# Shaping a minibinder for a Lutibacter DUF1573 protein

The target is a DUF1573 domain-containing protein from Lutibacter. Its site combines strands with two loops, one carrying cysteines and the other an arginine, and offers both positive side chains and exposed backbone.

Target sequence: MKKQILFSIALFTLIFTACEKKASAKINTTNIETAKERDAKLSLGAPIIEFDQKEYDFGTVTEGEKVQGVFKVTNSGKVDLIITSVKPSCGCTTPEYTKEAIAPGATGEIKFEFNSANRVGKQNKSITVKSNAEKNTEVIRLKGTVIAKS

Starting binder sequence: SYYEAQSYFQNLFDEEPEEGARRLLEAIKNAPSKKEREMYLKVLGQAAKDHADYPEVLALIFQVYREAQ

Backbone model:
């Protein structure tokens, strides 16, 4: 009788302790999960920016033609990629780019228009791309030849 | 030719503006005729137009103008 009462008290204490652990673990698990989510996002590192090509060859165009093209940008990282700026080396090139965050595995775009007016000859123009990637500065290029109007 | 000079310096000013400024100043100073000097000054003027929104490059271009006087 005393042993069974003591066993029942210990079993009740064990159940009550498990219930408190569950409640504490639920509360602590919620806080730990929120902190773990923040820590996991930080531990995933920076996003990884990848280009389908880093050089766009527009071939040969006649002076005065406008050349349009696209660089495809893929985020191969585990954190959202944000393109923060796209700056050509001269005012001859007008860029447009994906302003929204590029999710892991998703693809964005850097579009450009090159104005060939007054630029006869070989062309090799840089476009500087800045982002939140670990390598935060990338250079892509436009290449081609502009021939004079006849 | 003018087009060869223009393309050469355009690419330098776009990619290596300090080198472009140094070499264009040298070309202006060493120009064998008034016609060739004016050609290089035209190239310099186009570089200024191409870099209107690039104040560091414009500063180099203006320094070339000043030193070529």
């Amino acid at each position: 009788m005393k042993k069974q009462i003591l066993f029942s008290i210990a079993l009740f204490t064990l159940i009550f302790t498990a219930c408190e652990k569950k409640a504490s673990a639920k509360i602590n698990t919620t806080n730990i999960e929120t902190a773990k989510e923040r820590d996991a996002k930080l531990s995933l590192g920076a996003p990884i920016i990848e280009f389908d090509q880093k050089e766009y060859d527009f071939g040969t165009v006649t002076e005065g033609e406008k050349v349009q093209g696209v660089f495809k940008v893929t985020n191969s990282g585990k954190v959202d990629l944000i393109i923060t700026s796209v700056k050509p080396s001269c005012g001859c090139t007008t860029p447009e780019y994906t302003k929204e965050a590029i999710a892991p595995g998703a693809t964005g775009e850097i579009k450009f228009e090159f104005n060939s007016a007054n630029r006869v000859g070989k062309q090799n123009k840089s476009i500087t791309v800045k982002s939140n990637a670990e390598k935060n500065t990338e250079v892509i290029r436009l290449k081609g030849t502009v021939i004079a109007k006849s | 030719s003018y087009y060869e000079a223009q393309s050469y310096f355009q690419n330098l000013f776009d990619e290596e503006p300090e080198e472009g400024a140094r070499r264009l100043l040298e070309a202006i100073k060493n120009a064998p005729s008034k016609k060739e000097r004016e050609m290089y000054l035209k190239v310099l003027g186009q570089a200024a137009k191409d870099h209107a929104d690039y104040p560091e490059v414009l500063a180099l271009i203006f320094q070339v103008y000043r030193e070529a006087q």

All structures and binding effects here are computed, not measured. Each step mutates the template, meaning the best design so far. The helical binder has 69 residues, and every target residue discussed has a higher number.

## The charged contacts

In the starting binder, Gln6 grazes target Asn118, Asp14 forms salt bridges with Arg119 and Lys125, and Asp50 also pairs with Arg119. Do glutamine 6 to aspartate, aspartate 14 to glutamate and aspartate 50 to glutamate bring a gain in affinity?

No, predicted affinity falls sharply, and the variant has no reliable placement on the target. Glutamate keeps the charge but adds a carbon, so it may overshoot the salt bridges, though no mutation can be blamed individually.

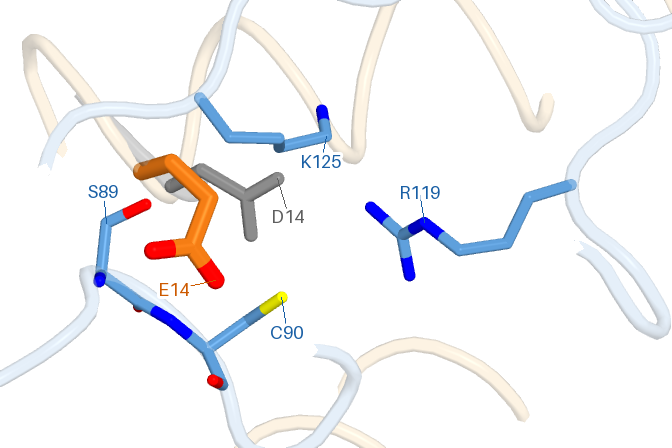
Aspartate 14 to glutamate, overlaid on the template's pose, with the old side chain gray, the new one orange, and target residues including Arg119 and Lys125 blue. Each close-up shows one of several predicted models, with close polar atoms joined by dashes; the discussion ignores those that don't recur across predictions.

Binder Gln10 hydrogen-bonds to the backbone of target Asn118 and rests against Arg119. Glu15 bonds to target Ser89 and Ser126 and pairs with Arg141, while Asp50 shares a backbone hydrogen bond with Gly91. Is there any binding penalty from glutamine 10 to asparagine, glutamate 15 to glutamine and aspartate 50 to proline?

Yes, a large one is predicted, and the bound arrangement is uncertain. Two negative charges disappear beside a positive site, and proline may also distort helix 3.

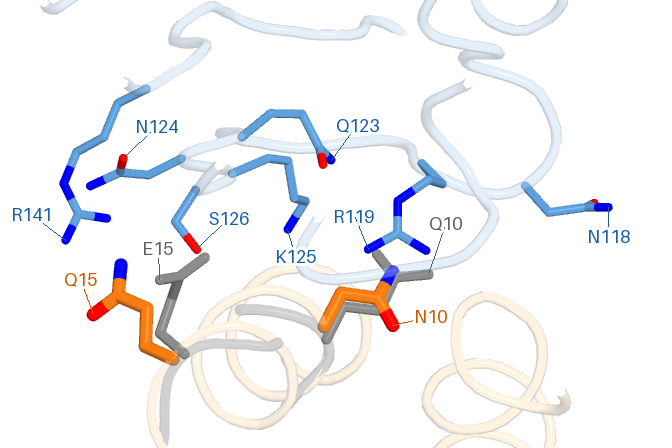
Glutamate 15 to glutamine and glutamine 10 to asparagine, overlaid on the template's pose near target Asn118, Arg119, Ser126 and Arg141.

## Contacts along the target's backbone

Binder Ser7 and His51 hydrogen-bond to the target backbone at Lys122 and Ser89 respectively, and Asp50 holds Gly91 and Arg119. Is a variant with serine 7 to tyrosine, aspartate 50 to tryptophan and histidine 51 to methionine a stronger binder?

No, it is predicted to be weaker. Its contacts cannot be assigned, but bulky or greasy side chains plausibly fit poorly where polar ones approach the target closely.

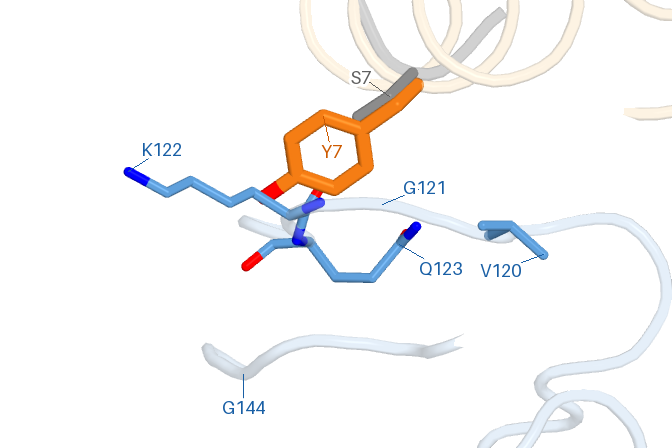
Serine 7 to tyrosine, overlaid on the template's pose near target Val120, Lys122 and Gln123.

Binder Tyr3 lies against target Val120 and Ala148, and Ser7 bonds to Lys122. Tyr54 covers target Lys87 through Cys90, bonding to the backbone of Pro88 and Cys90. Imagine mutating tyrosine 3 to arginine, serine 7 to alanine and tyrosine 54 to methionine. How would affinity compare?

Modelled affinity is lower than the template's, with no dependable complex. Losing two rings and three hydroxyls probably costs both packing and hydrogen bonds.

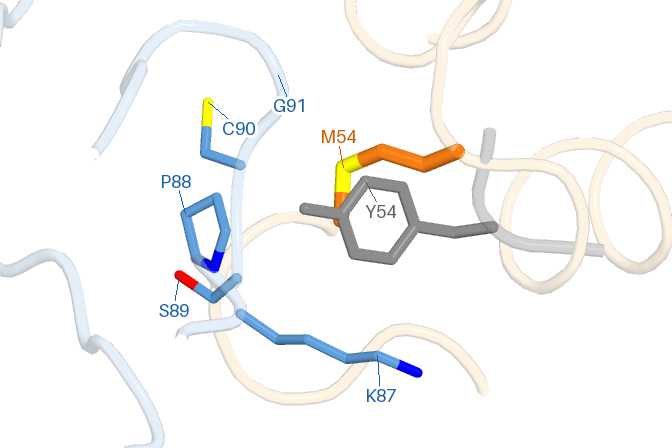
Tyrosine 54 to methionine beside target Lys87 through Gly91.

Binder Asp50 meets target Gly91 through its backbone and Arg119 through its side chain. Is aspartate 50 to glutamine alone a gain-of-affinity mutation?

No, it reduces predicted affinity. The new geometry is unresolved, but glutamine is longer and neutral, which suggests that a short acid suits Arg119 here.

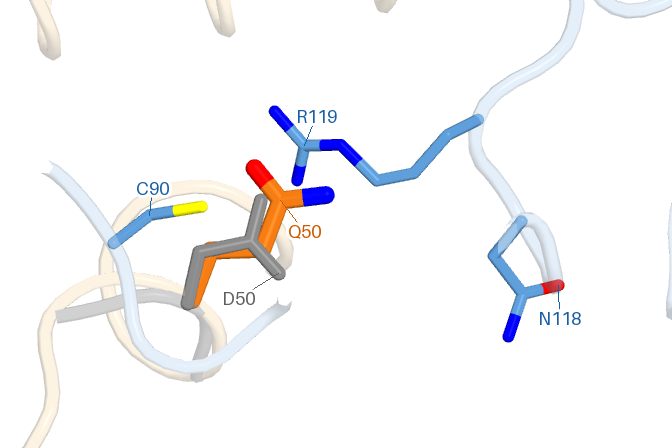
Aspartate 50 to glutamine, overlaid on the template's pose near target Cys90, Asn118 and Arg119.

From its binder loop, Tyr54 supplies both packing and hydrogen bonds along target Lys87 through Cys90. Is there any penalty from tyrosine 54 to histidine?

Yes, a penalty is predicted, and no clear binding mode emerges. Histidine is also aromatic and polar, but it may be too short to cover this stretch and reach the same backbone groups.

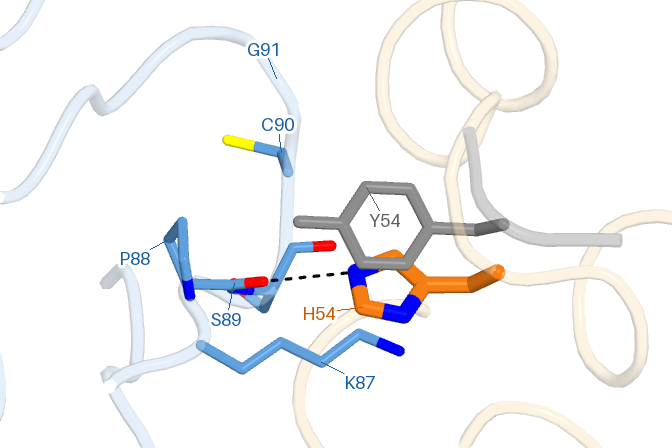
Tyrosine 54 to histidine beside target Lys87 through Gly91.

## The face of helix 1

Binder Gln10 touches target Asn118 and Arg119, Lys29 in helix 2 has no lasting target contact, and Asp53 only brushes Lys87. Do glutamine 10 to leucine, lysine 29 to arginine and aspartate 53 to glutamate make a stronger binder?

Yes, much stronger by prediction, and this variant becomes the template. Leu10 packs against Arg119, the Glu53 backbone bonds to Lys87, and Arg29 has no steady partner. Binder Gln6 now packs against Asn118, and Ser7 gains contacts with Asn118 and Arg119. Meanwhile, Tyr3 leaves Val120, and Asn11 and His51 lose bonds to the target backbone at Lys122 and Ser89. Leucine may suit the hydrocarbon stem of arginine and let helix 1 resettle, although its contribution is not isolated.

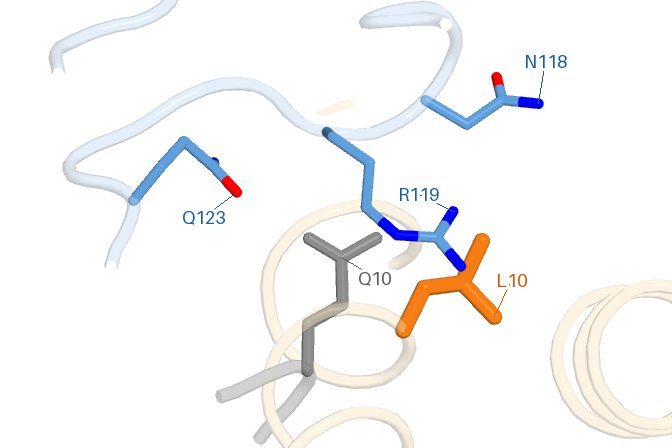
Glutamine 10 to leucine near target Asn118, Arg119 and Gln123.

Binder Gln6 and Leu10 now rest on target Asn118 and Arg119, while Tyr54 still lines Lys87 through Cys90. Picture the template with glutamine 6 to proline, leucine 10 to arginine and tyrosine 54 to aspartate. Where would its affinity stand?

Computed affinity is far lower, with no trustworthy structure to inspect. Proline may disrupt helix 1, arginine may repel Arg119, and aspartate offers little of tyrosine's packing surface.

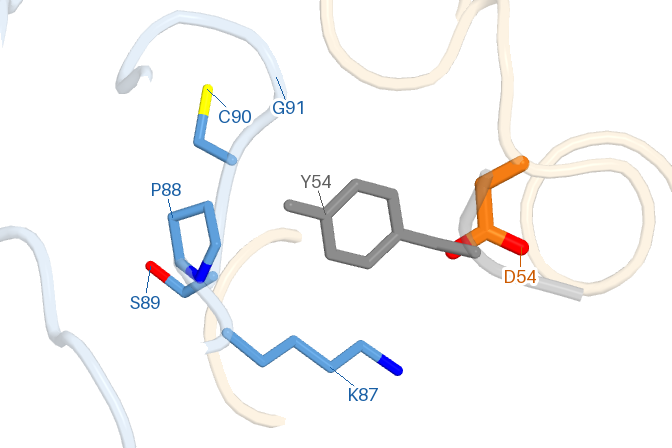
Tyrosine 54 to aspartate beside target Lys87 through Gly91.

Beyond the contacts of Gln6 with Asn118 and Leu10 with Arg119, binder Glu15 bonds to target Ser89 and Ser126 and leans on Lys125. Do glutamine 6 to leucine, leucine 10 to glutamine and glutamate 15 to lysine raise affinity?

No, predicted affinity drops steeply, and the binder's position is unclear. Reversing a charge near target Lys125 and Arg141 is a plausible cause, but the three effects are entangled.

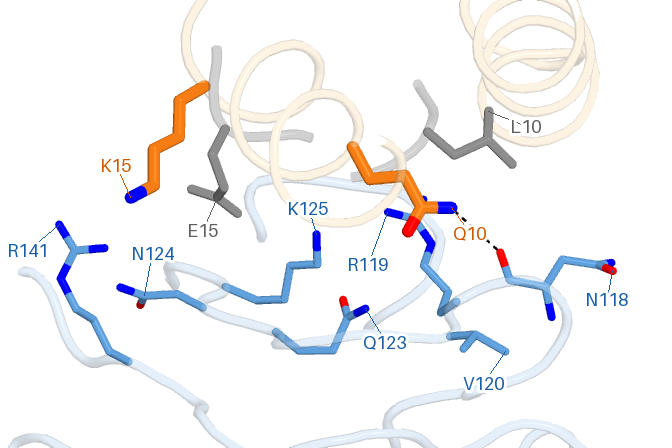
Glutamate 15 to lysine and leucine 10 to glutamine near target Asn118, Arg119, Lys125 and Arg141.

Binder Glu15 bonds to target Ser89 and to both the side chain and backbone of Ser126. Does glutamate 15 to valine alone carry a penalty?

Yes, a heavy predicted penalty. The complex cannot be modelled with confidence, but valine's short, nonpolar side chain cannot make those bonds, so glutamate's reach and polar tip probably matter.

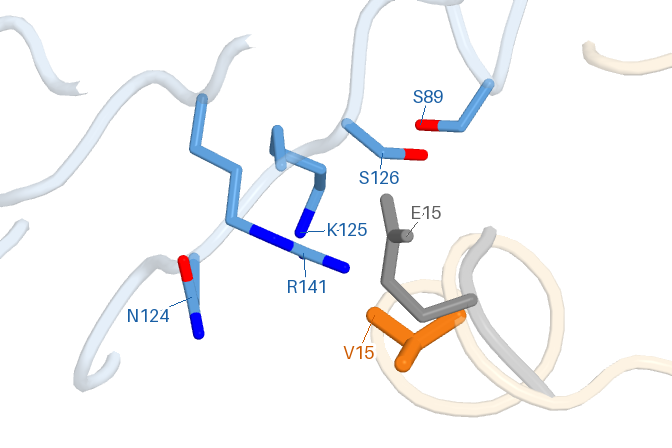
Glutamate 15 to valine, overlaid on the template's pose near target Ser89, Lys125, Ser126 and Arg141.

Binder Gln6 lies against target Asn118. Is the glutamine 6 to asparagine variant a stronger binder?

No, it is expected to bind more weakly. Asn6 has no steady target contact, binder Ser7 loses its packing against Arg119, and Asn11 loses a bond to Gln123, although Glu15 gains a salt bridge with Arg141. One carbon shorter, asparagine seems unable to reach Asn118.

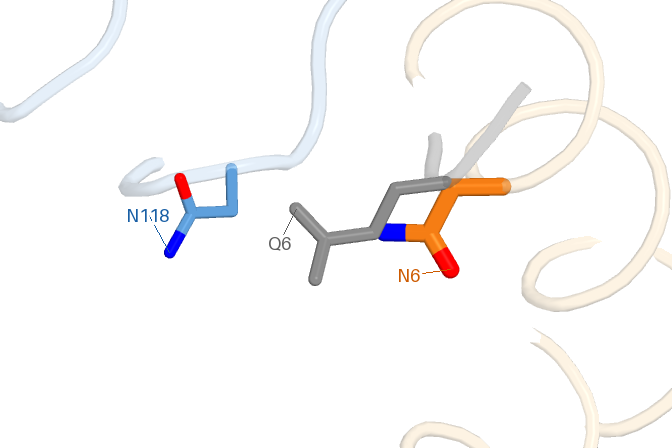
Glutamine 6 to asparagine beside target Asn118.

The template keeps Gln6 and its contact with target Asn118. Imagine a version differing only by glutamine 6 to leucine. How would its affinity compare?

Predicted affinity is higher, and this version becomes the template. Leu6 keeps the packing against Asn118, while Ser7 again loses its contact with Arg119. Taken with the asparagine result, this suggests that position 6 benefits from packing and does not need an amide. Leucine's preference for helices may also help.

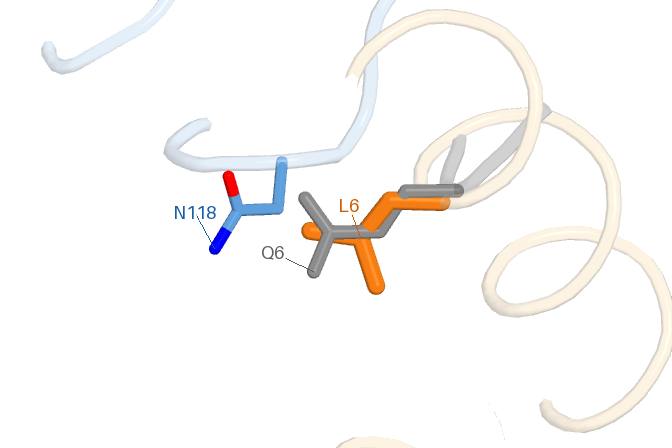
Glutamine 6 to leucine beside target Asn118.

## The binder loop and the polar network

Binder Asp14 pairs with target Arg119 and Lys125, Asp50 pairs with Arg119, and Tyr54 spans Lys87 through Cys90. Is affinity gained from aspartate 14 to glycine, aspartate 50 to asparagine and tyrosine 54 to valine?

No, computed affinity is greatly reduced, leaving no credible docking. Removing the charges behind three salt bridges along with the ring probably weakens the hold on both target loops.

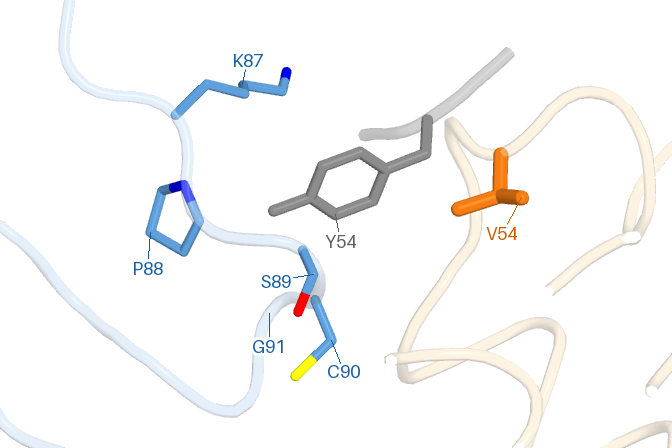
Tyrosine 54 to valine, overlaid on the template's pose beside target Lys87 through Gly91.

Binder Met39 in helix 3 and Glu56 in helix 4 have no persistent target contact, while Glu53 bonds through its backbone to target Lys87. Any penalty from methionine 39 to aspartate, glutamate 53 to aspartate and glutamate 56 to aspartate?

None; predicted binding improves, and all three enter the template. Asp53, the starting residue restored, keeps the backbone bond, and the other two still lack steady partners. The contacts do not explain the gain, though extra negative charge may complement the positive site from a distance.

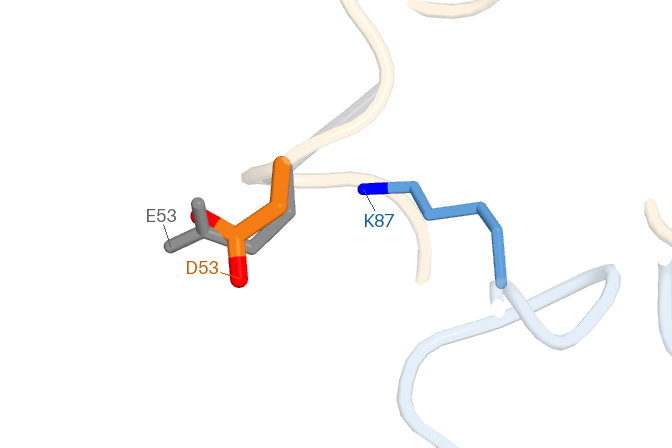
Glutamate 53 to aspartate beside target Lys87.

In this template, binder Ser7 bonds to the backbone of target Asn118 and Val120, Asn11 bonds to Val120, Gln123 and Lys125, and Tyr54 remains along Lys87 through Cys90. Do serine 7 to isoleucine, asparagine 11 to serine and tyrosine 54 to glutamine give a stronger binder?

No, the prediction is for a far weaker one, with uncertain contacts. Isoleucine lacks a hydroxyl, serine has less reach and glutamine has no ring, so several interactions may fail together.

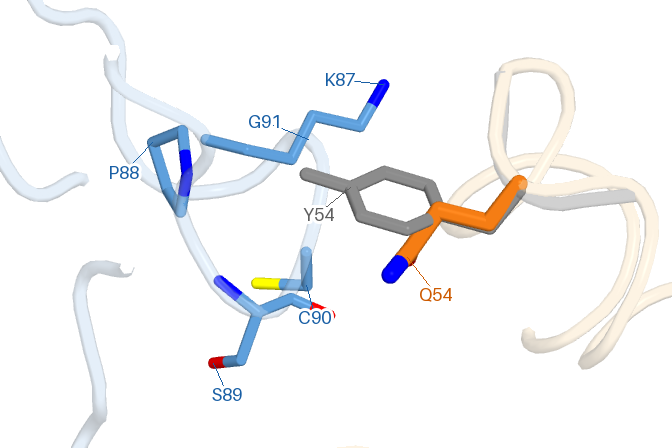
Tyrosine 54 to glutamine beside target Lys87 through Gly91.

Binder Asp14 bridges target Arg119 and Lys125, Glu15 links Ser89 and Ser126, and Tyr54 bonds to Pro88 and Cys90. Suppose the template takes aspartate 14 to alanine, glutamate 15 to aspartate and tyrosine 54 to arginine. How would affinity compare?

Modelled affinity is much lower, and no convincing complex forms. Likely contributors are the missing salt bridges, a shorter acid at position 15 and a new positive charge near target Lys87.

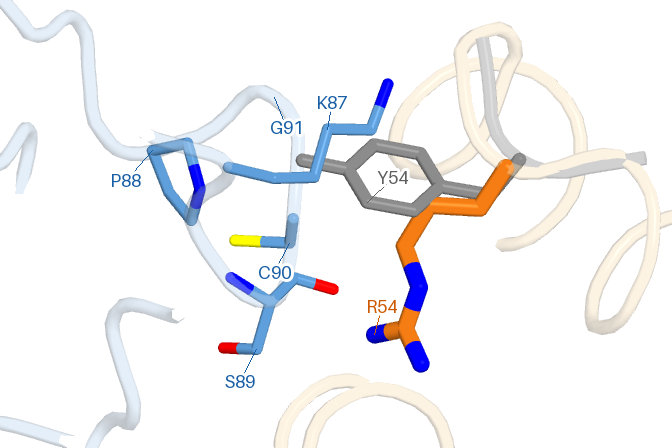
Tyrosine 54 to arginine beside target Lys87 through Gly91.

## The interface as a whole

The best design carries glutamine 6 to leucine, glutamine 10 to leucine, lysine 29 to arginine, methionine 39 to aspartate and glutamate 56 to aspartate. It is predicted to bind far better than the start, with a confidently modelled interface.

Final binder sequence: SYYEALSYFLNLFDEEPEEGARRLLEAIRNAPSKKEREDYLKVLGQAAKDHADYPDVLALIFQVYREAQ

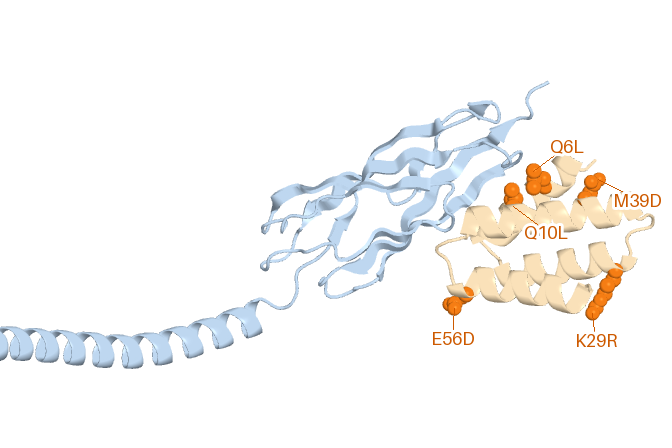
The final complex, with the target pale blue, the binder pale orange and side chains that differ from the start as orange spheres.

The predictions favor acids facing this target's positive and polar groups: binder Asp14 at target Arg119 and Lys125, Asp50 at Arg119, and Glu15 at Ser89 and Ser126. They also favor Tyr54, which combines broad packing with bonds to the target backbone, and Leu6 against Asn118. Single mutations support the choices at positions 6, 15, 50 and 54. The case for Asp14, for a nonpolar Leu10 against Arg119, and for small, polar Ser7 and Asn11 rests on contacts and combined mutations.

The predictions disfavor neutralizing or reversing the interface acids, replacing Tyr54, or shortening position 6 to asparagine. Helix prolines and bulky residues at position 7 also look risky, though they appear only alongside other mutations. Every predicted gain keeps Asp14, Glu15, Asp50 and Tyr54 in place and comes from changes elsewhere on the binder.